Scientist: The target is an RlpA-like protein double-psi beta-barrel domain-containing protein from Puccinia: MISASPIPKHDRLERRYNGMATWFYPKVGACGDTNSKADYIVAMNHAQYGTGELCHKSVVIVNVDSGKSVVATIEDECPECDYGSLDLSPAVFQELGELKTGILPITWDWA

The starting design is a 91-residue minibinder: DEEEEEKLRRFVEDLLELARELKKLRKEGIEFMPREVYRLVKKLYPRYPSVSDREFWKLFVVVFRFVMGEISDEEMERAMEKIMEEFREDQ

Co-folded model of the target and the binder:
């Protein structure tokens, strides 16, 4: 019988999700908290956001082009974001690139 | 080929028109977040299935920089021409 094991602990997937990152100015988020542009928060794409089960969980986000990374917390939903894509507070986005670029290619996984 | 090149050219023309409208609105005080610009640009995309997501992204960055005032209208047109030339070379 083939066992349906979880991913082995020594062989964690390096990049579970791929997509694009944009930035936005936070306000009251879908998770119920109020945030500002200086807070390290993420709006999760609609498909993965679900019904809010992911609220307050942390993610590690990597800019594919530069290799820069950042940890941030899910506090909102991005209805316009495709699966695998994220909308970032300016503070988070600026860890990865310049705001004037508008959009960055990313990978990310659970922190 | 000629049909694909004409469709790409029309897509770029639509993008230039949209970019100029957005820049005008921004000068009137309307702020656009990157995802709002992206969503408007993406509404044009289904008409042009020969344009890849990567090519679409390159064009979006040019539009956004122009709307935000980082490049001039002339610089935007030049950048679009360079991107179109890259697409043609990939054929």
């Amino acid at each position: 019988m083939i066992s349906a094991s979880p991913i082995p602990k020594h062989d964690r997937l390096e990049r579970r999700y791929n997509g694009m990152a944009t930035w936005f100015y936070p306000k009251v988020g879908a998770c119920g908290d109020t945030n500002s542009k200086a807070d390290y928060i993420v709006a999760m794409n609609h498909a993965q956001y679900g019904t809010g089960e992911l609220c307050h969980k942390s993610v590690v986000i990597v800019n594919v082009d530069s290799g820069k990374s950042v940890v941030a917390t899910i506090e909102d939903e991005c209805p316009e974001c495709d699966y695998g894509s994220l909308d970032l507070s300016p503070a988070v986005f600026q860890e990865l690139g310049e705001l004037k670029t508008g959009i960055l290619p990313i990978t990310w996984d659970w922190a | 080929d000629e049909e694909e090149e004409e469709k790409l050219r029309r897509f770029v023309e639509d993008l230039l028109e949209l970019a100029r409208e957005l820049k005008k609105l921004r000068k009137e005080g309307i702020e656009f977040m990157p995802r709002e610009v992206y969503r408007l640009v993406k509404k044009l995309y289904p008409r042009y299935p020969s344009v890849s997501d990567r090519e679409f992204w390159k064009l979006f960055v040019v539009v956004f920089r122009f709307v935000m005032g980082e490049i001039s209208d002339e610089e935007m047109e030049r950048a679009m021409e360079k991107i179109m030339e890259e697409f043609r070379e990939d054929q």

Where do they meet?

Colleague: The binder's Met33, Pro34 and Arg35 lie against the target's stretch from Thr22 to Tyr25 and its nearby Cys78, Glu80 and Asp87. The binder's third helix covers the target's Met20 and the region from Lys100 to Pro105. All these structures and binding effects are computed, however plausible, and none is measured.

Scientist: Does R35T strengthen binding to the target?

Colleague: No, predicted binding gets much weaker. Arg35, in the binder's second helix, packs against the target's Cys78 and Glu80 and forms a salt bridge with Asp87. Threonine yields no reliable docked structure, perhaps because it is short and its branched shape suits helices poorly. Arginine stays.

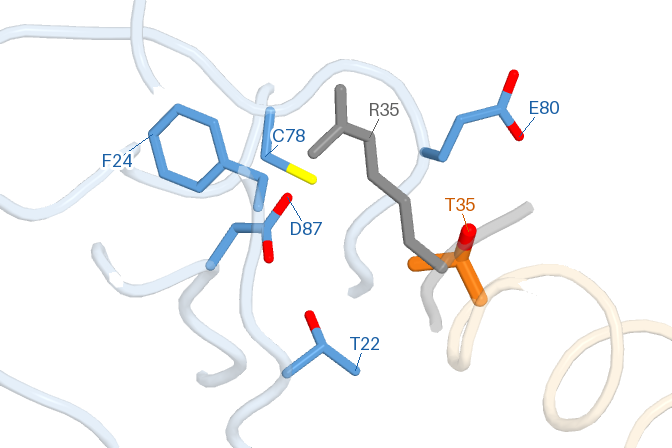
R35T near the target's Cys78, Glu80 and Asp87, with the old side chain gray, the new one orange and target residues blue. Throughout, dashed lines are the polar contacts of just the one model drawn; some don't hold up in repeat predictions, and the text doesn't count them.

Scientist: Suppose I introduce V61S. What happens to binding?

Colleague: It increases in the prediction. Val61, in the binder's third helix, only grazes the target's Thr101 and Ile103. Serine hydrogen-bonds to the backbone of Thr101, and the binder gains packing on the target's Gly19, Met20 and Trp23. A small polar group probably lets the helix settle better. This becomes the best design so far.

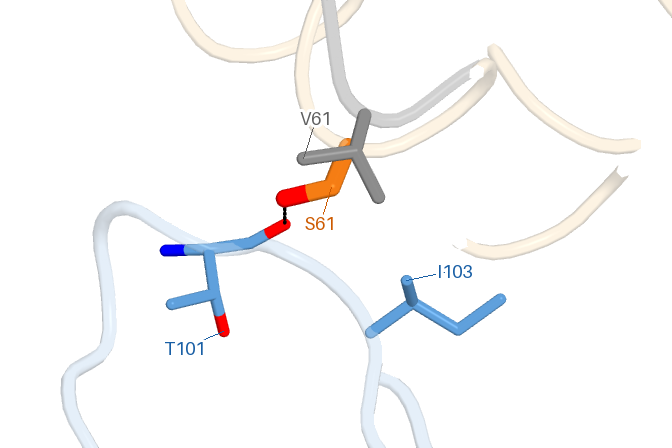
V61S beside the target's Thr101 and Ile103.

Scientist: P34A would impair recognition of the target. True?

Colleague: Not true; predicted recognition stays about steady. Pro34, at the start of the binder's second helix, rests on the target's Thr22, Trp23 and Gly102. Alanine loses Thr22, but it and the binder's Arg35 gain backbone hydrogen bonds with Trp23, which may compensate. Proline is retained.

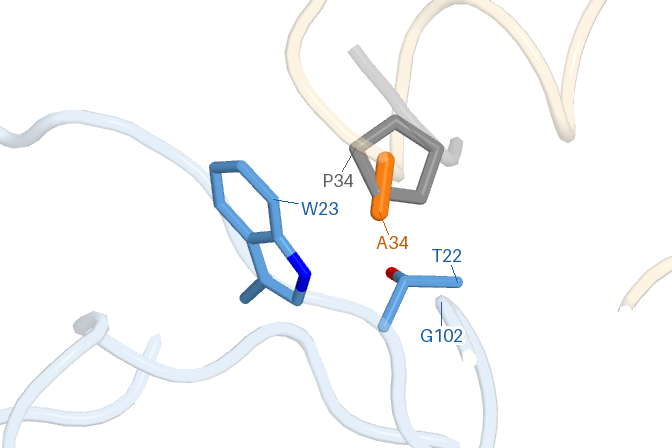
P34A with the target's Thr22, Trp23 and Gly102.

Scientist: What does F64H do to affinity?

Colleague: It sharply reduces predicted affinity. Phe64, in the binder's third helix, lies on the target's Trp23, Lys100 and Gly102. With histidine, no dependable complex emerges. Its smaller, more polar ring may cover that surface poorly, and it is dropped.

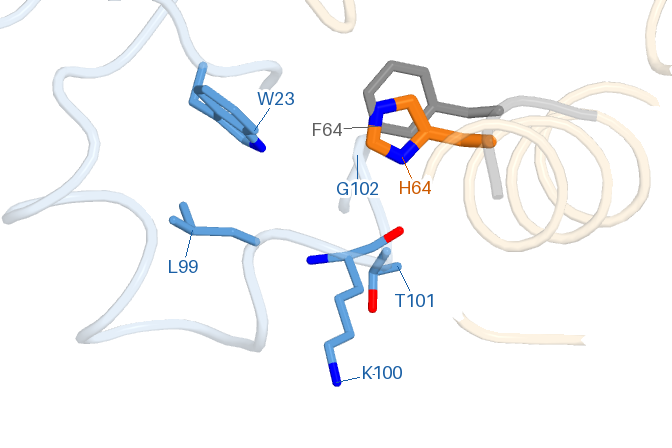
F64H near the target's Trp23, Lys100 and Gly102.

Scientist: Does P34F+R35S strengthen binding?

Colleague: No, modelled binding gets far weaker. Both original residues touch the target's Thr22, and the variant has no convincing placement. Phenylalanine could crowd proline's spot, or serine could offer too little packing; this trial cannot separate them. Neither is kept.

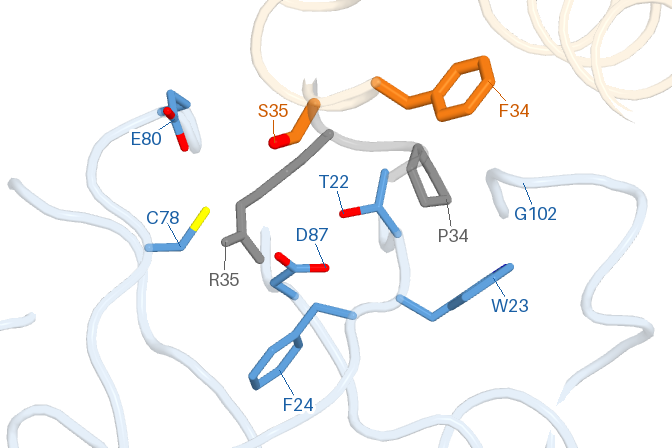
P34F+R35S laid onto the earlier design's pose, near the target's Thr22, Trp23 and Gly102.

Scientist: If I introduce R35L, what happens?

Colleague: Predicted binding increases greatly. In the best design so far, Arg35 packs on the target's Thr22 and no longer pairs with Asp87. Leucine packs on Glu80 instead, while the binder's Arg54 reaches the target's Pro105 and its Arg65 forms a salt bridge with the target's Glu98. Given threonine's result, this spot seems to favor a larger nonpolar side chain that suits a helix. Leucine is carried forward.

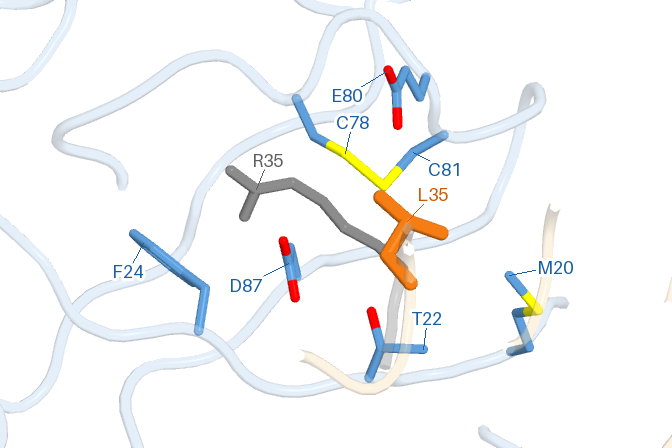
R35L with the target's Thr22, Glu80 and Asp87.

Scientist: F64I+E70T would impair recognition. True?

Colleague: True, it is predicted to suffer badly. The binder's Phe64 and Glu70, the latter in a loop, both touch the target's Lys100. The variant cannot be placed with confidence. Losing the ring, the negative charge or both could be responsible, and the pair is discarded.

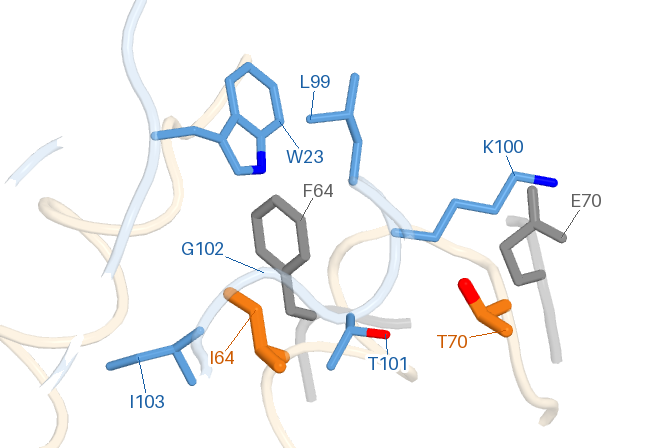
F64I+E70T near the target's Trp23, Lys100 and Gly102.

Scientist: What does F64L alone do to affinity?

Colleague: It lowers computed affinity steeply, again leaving no reliable complex. Leucine is hydrophobic but lacks the flat face that phenylalanine presents to the target's Trp23, Lys100 and Gly102, so shape probably matters too. Phe64 stays.

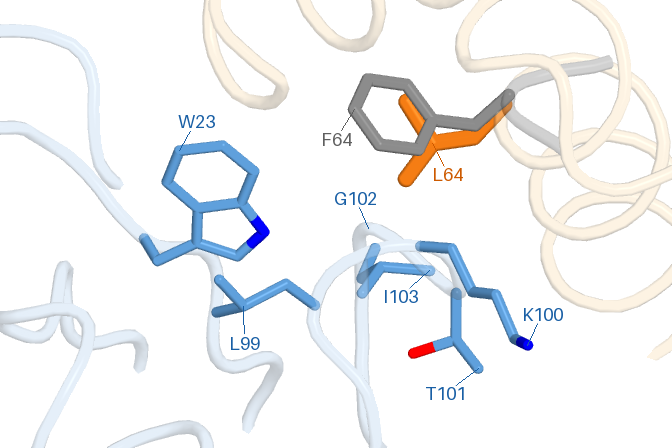
F64L laid onto the earlier design's pose, near the target's Trp23, Lys100 and Gly102.

Scientist: Does L35Q+K42L strengthen binding?

Colleague: No, binding is expected to be much weaker, and the docking is uncertain. The binder's Leu35 packs on the target's Glu80, while Lys42, farther along the helix, has no consistent contact at this stage. Polar glutamine may spoil that packing, but K42L could contribute. Both are set aside.

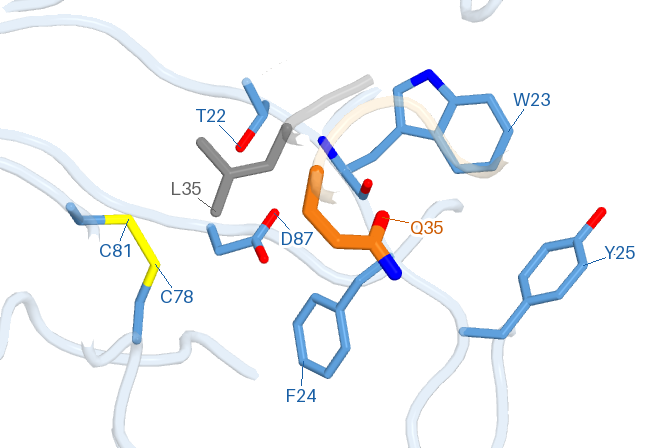
L35Q near the target's Thr22, Cys78 and Cys81.

Scientist: Say I introduce R65Q. What happens to binding?

Colleague: It increases in the model. Arg65, in the binder's third helix, pairs with the target's Glu98 and touches Thr101. Glutamine gives up the salt bridge but packs on both Lys100 and Thr101. A neutral side chain may sit more comfortably beside that positive lysine. This is now the best design so far.

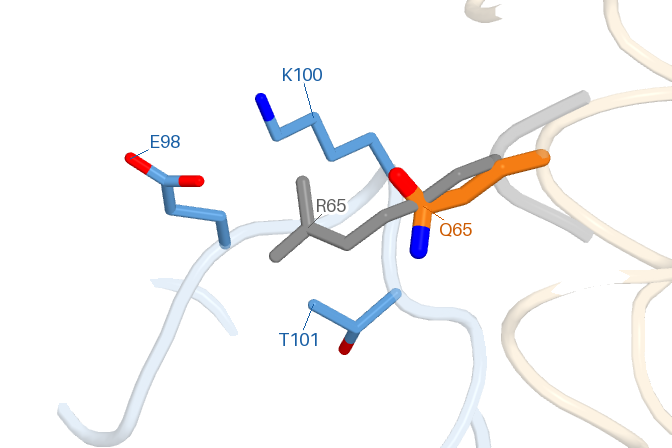
R65Q with the target's Glu98, Lys100 and Thr101.

Scientist: W57A would impair recognition. True?

Colleague: Not true; modelled recognition is roughly unchanged. Trp57, in the binder's third helix, covers the target's Gly19, Met20, Ile103 and Pro105. Alanine still touches Met20 and Pro105, and new contacts may offset the loss, including a hydrogen bond from the binder's Tyr38 to the target's Asp82. With no gain, tryptophan remains.

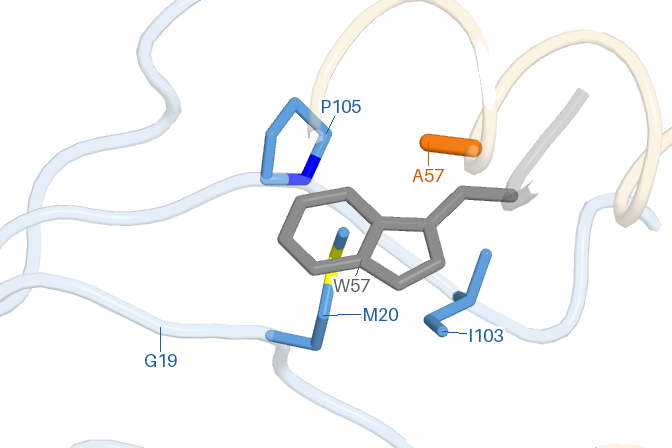
W57A with the target's Gly19, Met20, Ile103 and Pro105.

Scientist: What does E70R do to affinity?

Colleague: It reduces predicted affinity greatly. The binder's Glu70 lies against the target's Lys100, whereas arginine finds no lasting contact, and some packing on the target's Gly19, Met20 and Pro105 disappears. Repulsion between positive charges is a likely cause. Glutamate stays.

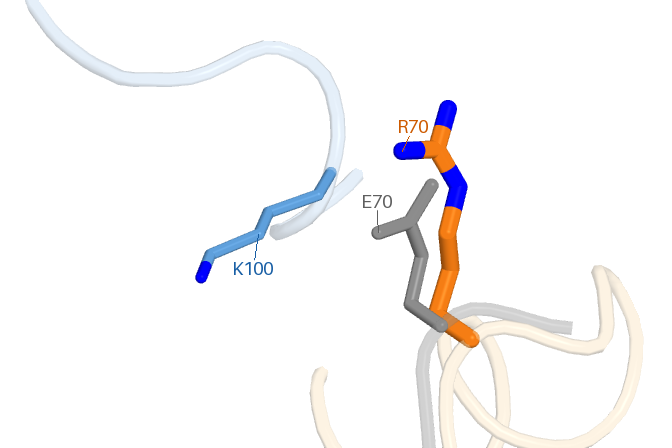
E70R beside the target's Lys100.

Scientist: Does P34G strengthen binding?

Colleague: No, computed binding gets far weaker, with no trustworthy placement. Glycine has no side chain to rest on the target's Trp23 and Gly102, and it loosens the backbone. Since alanine is tolerated, a little bulk or backbone restraint seems necessary. Proline stays.

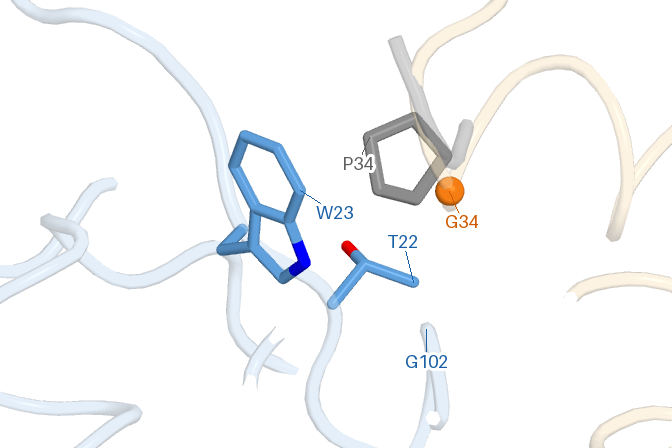
P34G near the target's Thr22, Trp23 and Gly102.

Scientist: If I introduce L35S+F64W, what happens?

Colleague: Predicted binding decreases sharply. Serine trades leucine's packing, here on the target's Thr22, for a hydrogen bond to Asp87. Tryptophan hydrogen-bonds to the backbone of the target's Lys100 and still touches Gly102, but loses Trp23. The new bonds apparently cannot replace the lost packing, though neither substitution can be blamed alone. Both are dropped.

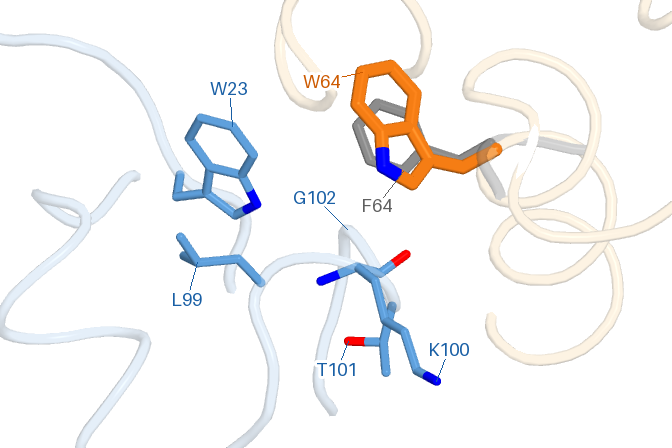
F64W with the target's Trp23, Lys100 and Gly102.

Scientist: P34K+F64T would impair recognition. True?

Colleague: True, the predicted impairment is severe, and no credible complex forms. The binder's Pro34 and Phe64 both pack on the target's Trp23 and Gly102. A long, charged lysine and a small, polar threonine may each fit poorly there, but their effects are entangled. Neither goes forward.

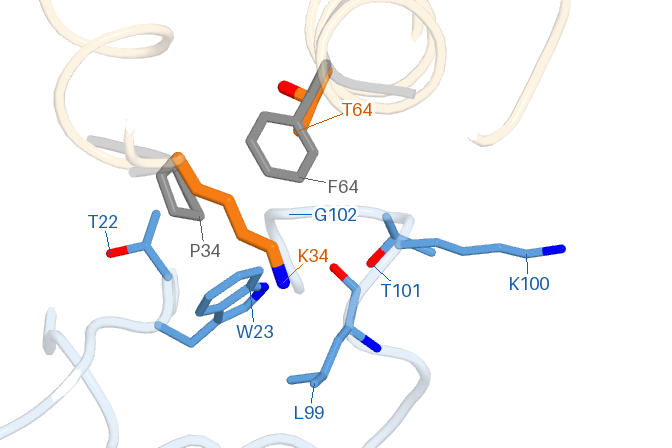
P34K+F64T laid onto the earlier design's pose, near the target's Trp23, Lys100 and Gly102.

Scientist: What does F56L+F60A do to affinity?

Colleague: It raises predicted affinity. Both sit in the binder's third helix, where position 56 has no regular target contact before or after. Phe60 packs on the target's Gly102 and Ile103, while alanine just brushes Ile103. Other packing is lost too, including the binder's Phe64 on the target's Trp23. The contacts don't explain the gain, and neither substitution gets sole credit. Both join the best design so far.

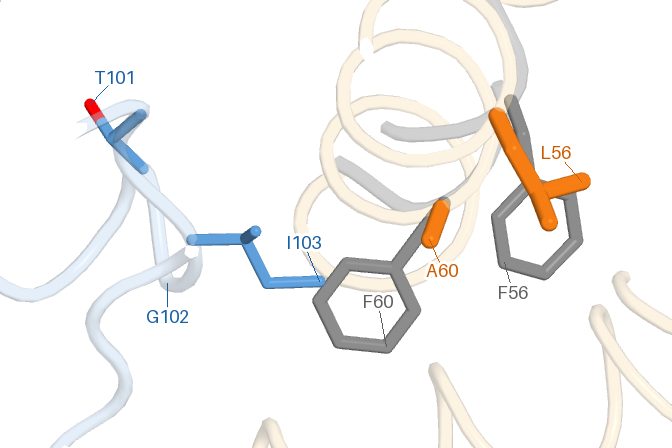
F56L+F60A near the target's Gly102 and Ile103.

Scientist: Does D53L strengthen binding?

Colleague: No, predicted binding stays about the same. Neither aspartate nor leucine at this spot in the binder's third helix holds a contact with the target, which probably explains the indifference. Aspartate is kept.

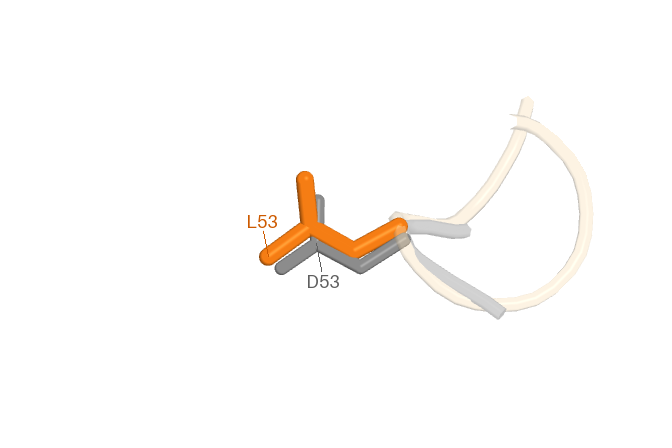
D53L, with no target residue close enough to be drawn.

Scientist: Suppose I introduce Y38W. What happens?

Colleague: Modelled binding more or less stays put. Tyr38, in the binder's second helix, packs on the target's Met20 and hydrogen-bonds to Asp82. Tryptophan keeps the packing but loses that bond, and the salt bridge from the binder's Arg39 to the target's Glu80 goes too. Either ring seems adequate, and tyrosine remains.

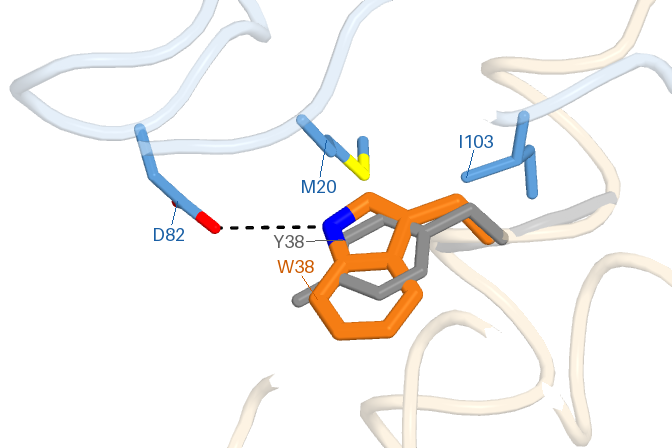
Y38W with the target's Met20, Asp82 and Ile103.

Scientist: F64E would impair recognition. True?

Colleague: True, and heavily so in the prediction. Phenylalanine packs on the target's Lys100 and Gly102, whereas glutamate only skims them and Thr101. Even beside a lysine, negative charge seems no replacement for the ring. Phe64 stays.

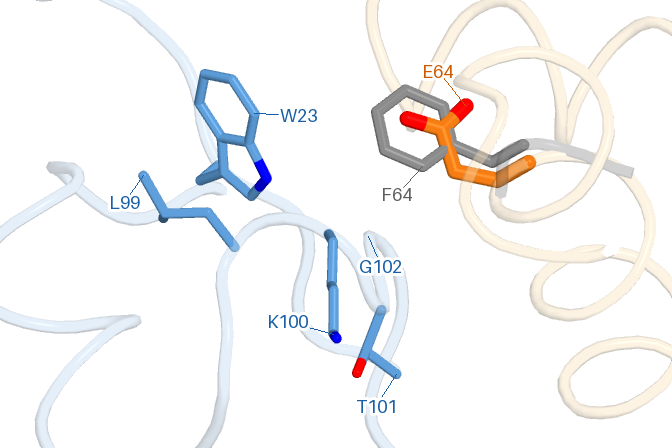
F64E near the target's Lys100, Thr101 and Gly102.

Scientist: Which design is best overall?

Colleague: The one carrying R35L+F56L+F60A+V61S+R65Q. It is predicted to bind far better than the start, with a confidently modelled interface: DEEEEEKLRRFVEDLLELARELKKLRKEGIEFMPLEVYRLVKKLYPRYPSVSDRELWKLASVVFQFVMGEISDEEMERAMEKIMEEFREDQ

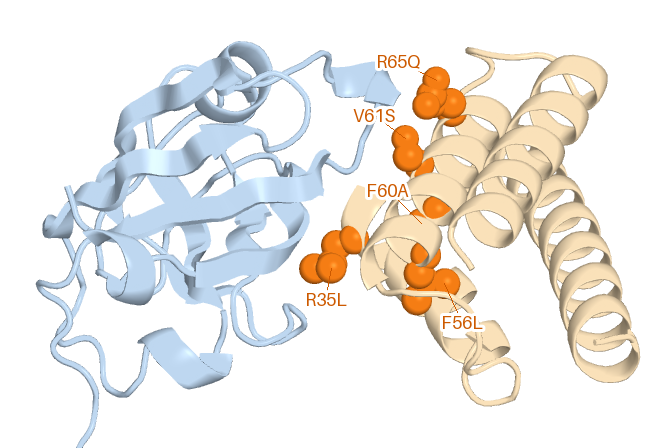
The whole final complex, with the target pale blue, the binder pale orange and side chains that differ from the start as orange spheres.

Scientist: So what does this target want from a binder?

Colleague: The predictions favor phenylalanine at binder position 64, over the target's Lys100 and Gly102, and glutamate at 70, beside Lys100. They favor proline or alanine at 34, against the target's Trp23, and leucine at 35, against its Thr22, Glu80 and Cys81. Near the target's Thr101, they prefer serine at binder position 61 for a backbone hydrogen bond and neutral glutamine at 65.

The binder's Met33 also covers the target's Trp23 to Tyr25, and its Arg39 and Lys42 pair with the target's Glu80 and Asp82, though none is tested alone. Binder positions 38, 53 and 57 tolerate the changes tried, and alanine at 60 is favored together with leucine at 56. The predictions argue against replacing the binder's Phe64, or giving it glycine at 34, a short polar residue at 35 or a positive charge at 70.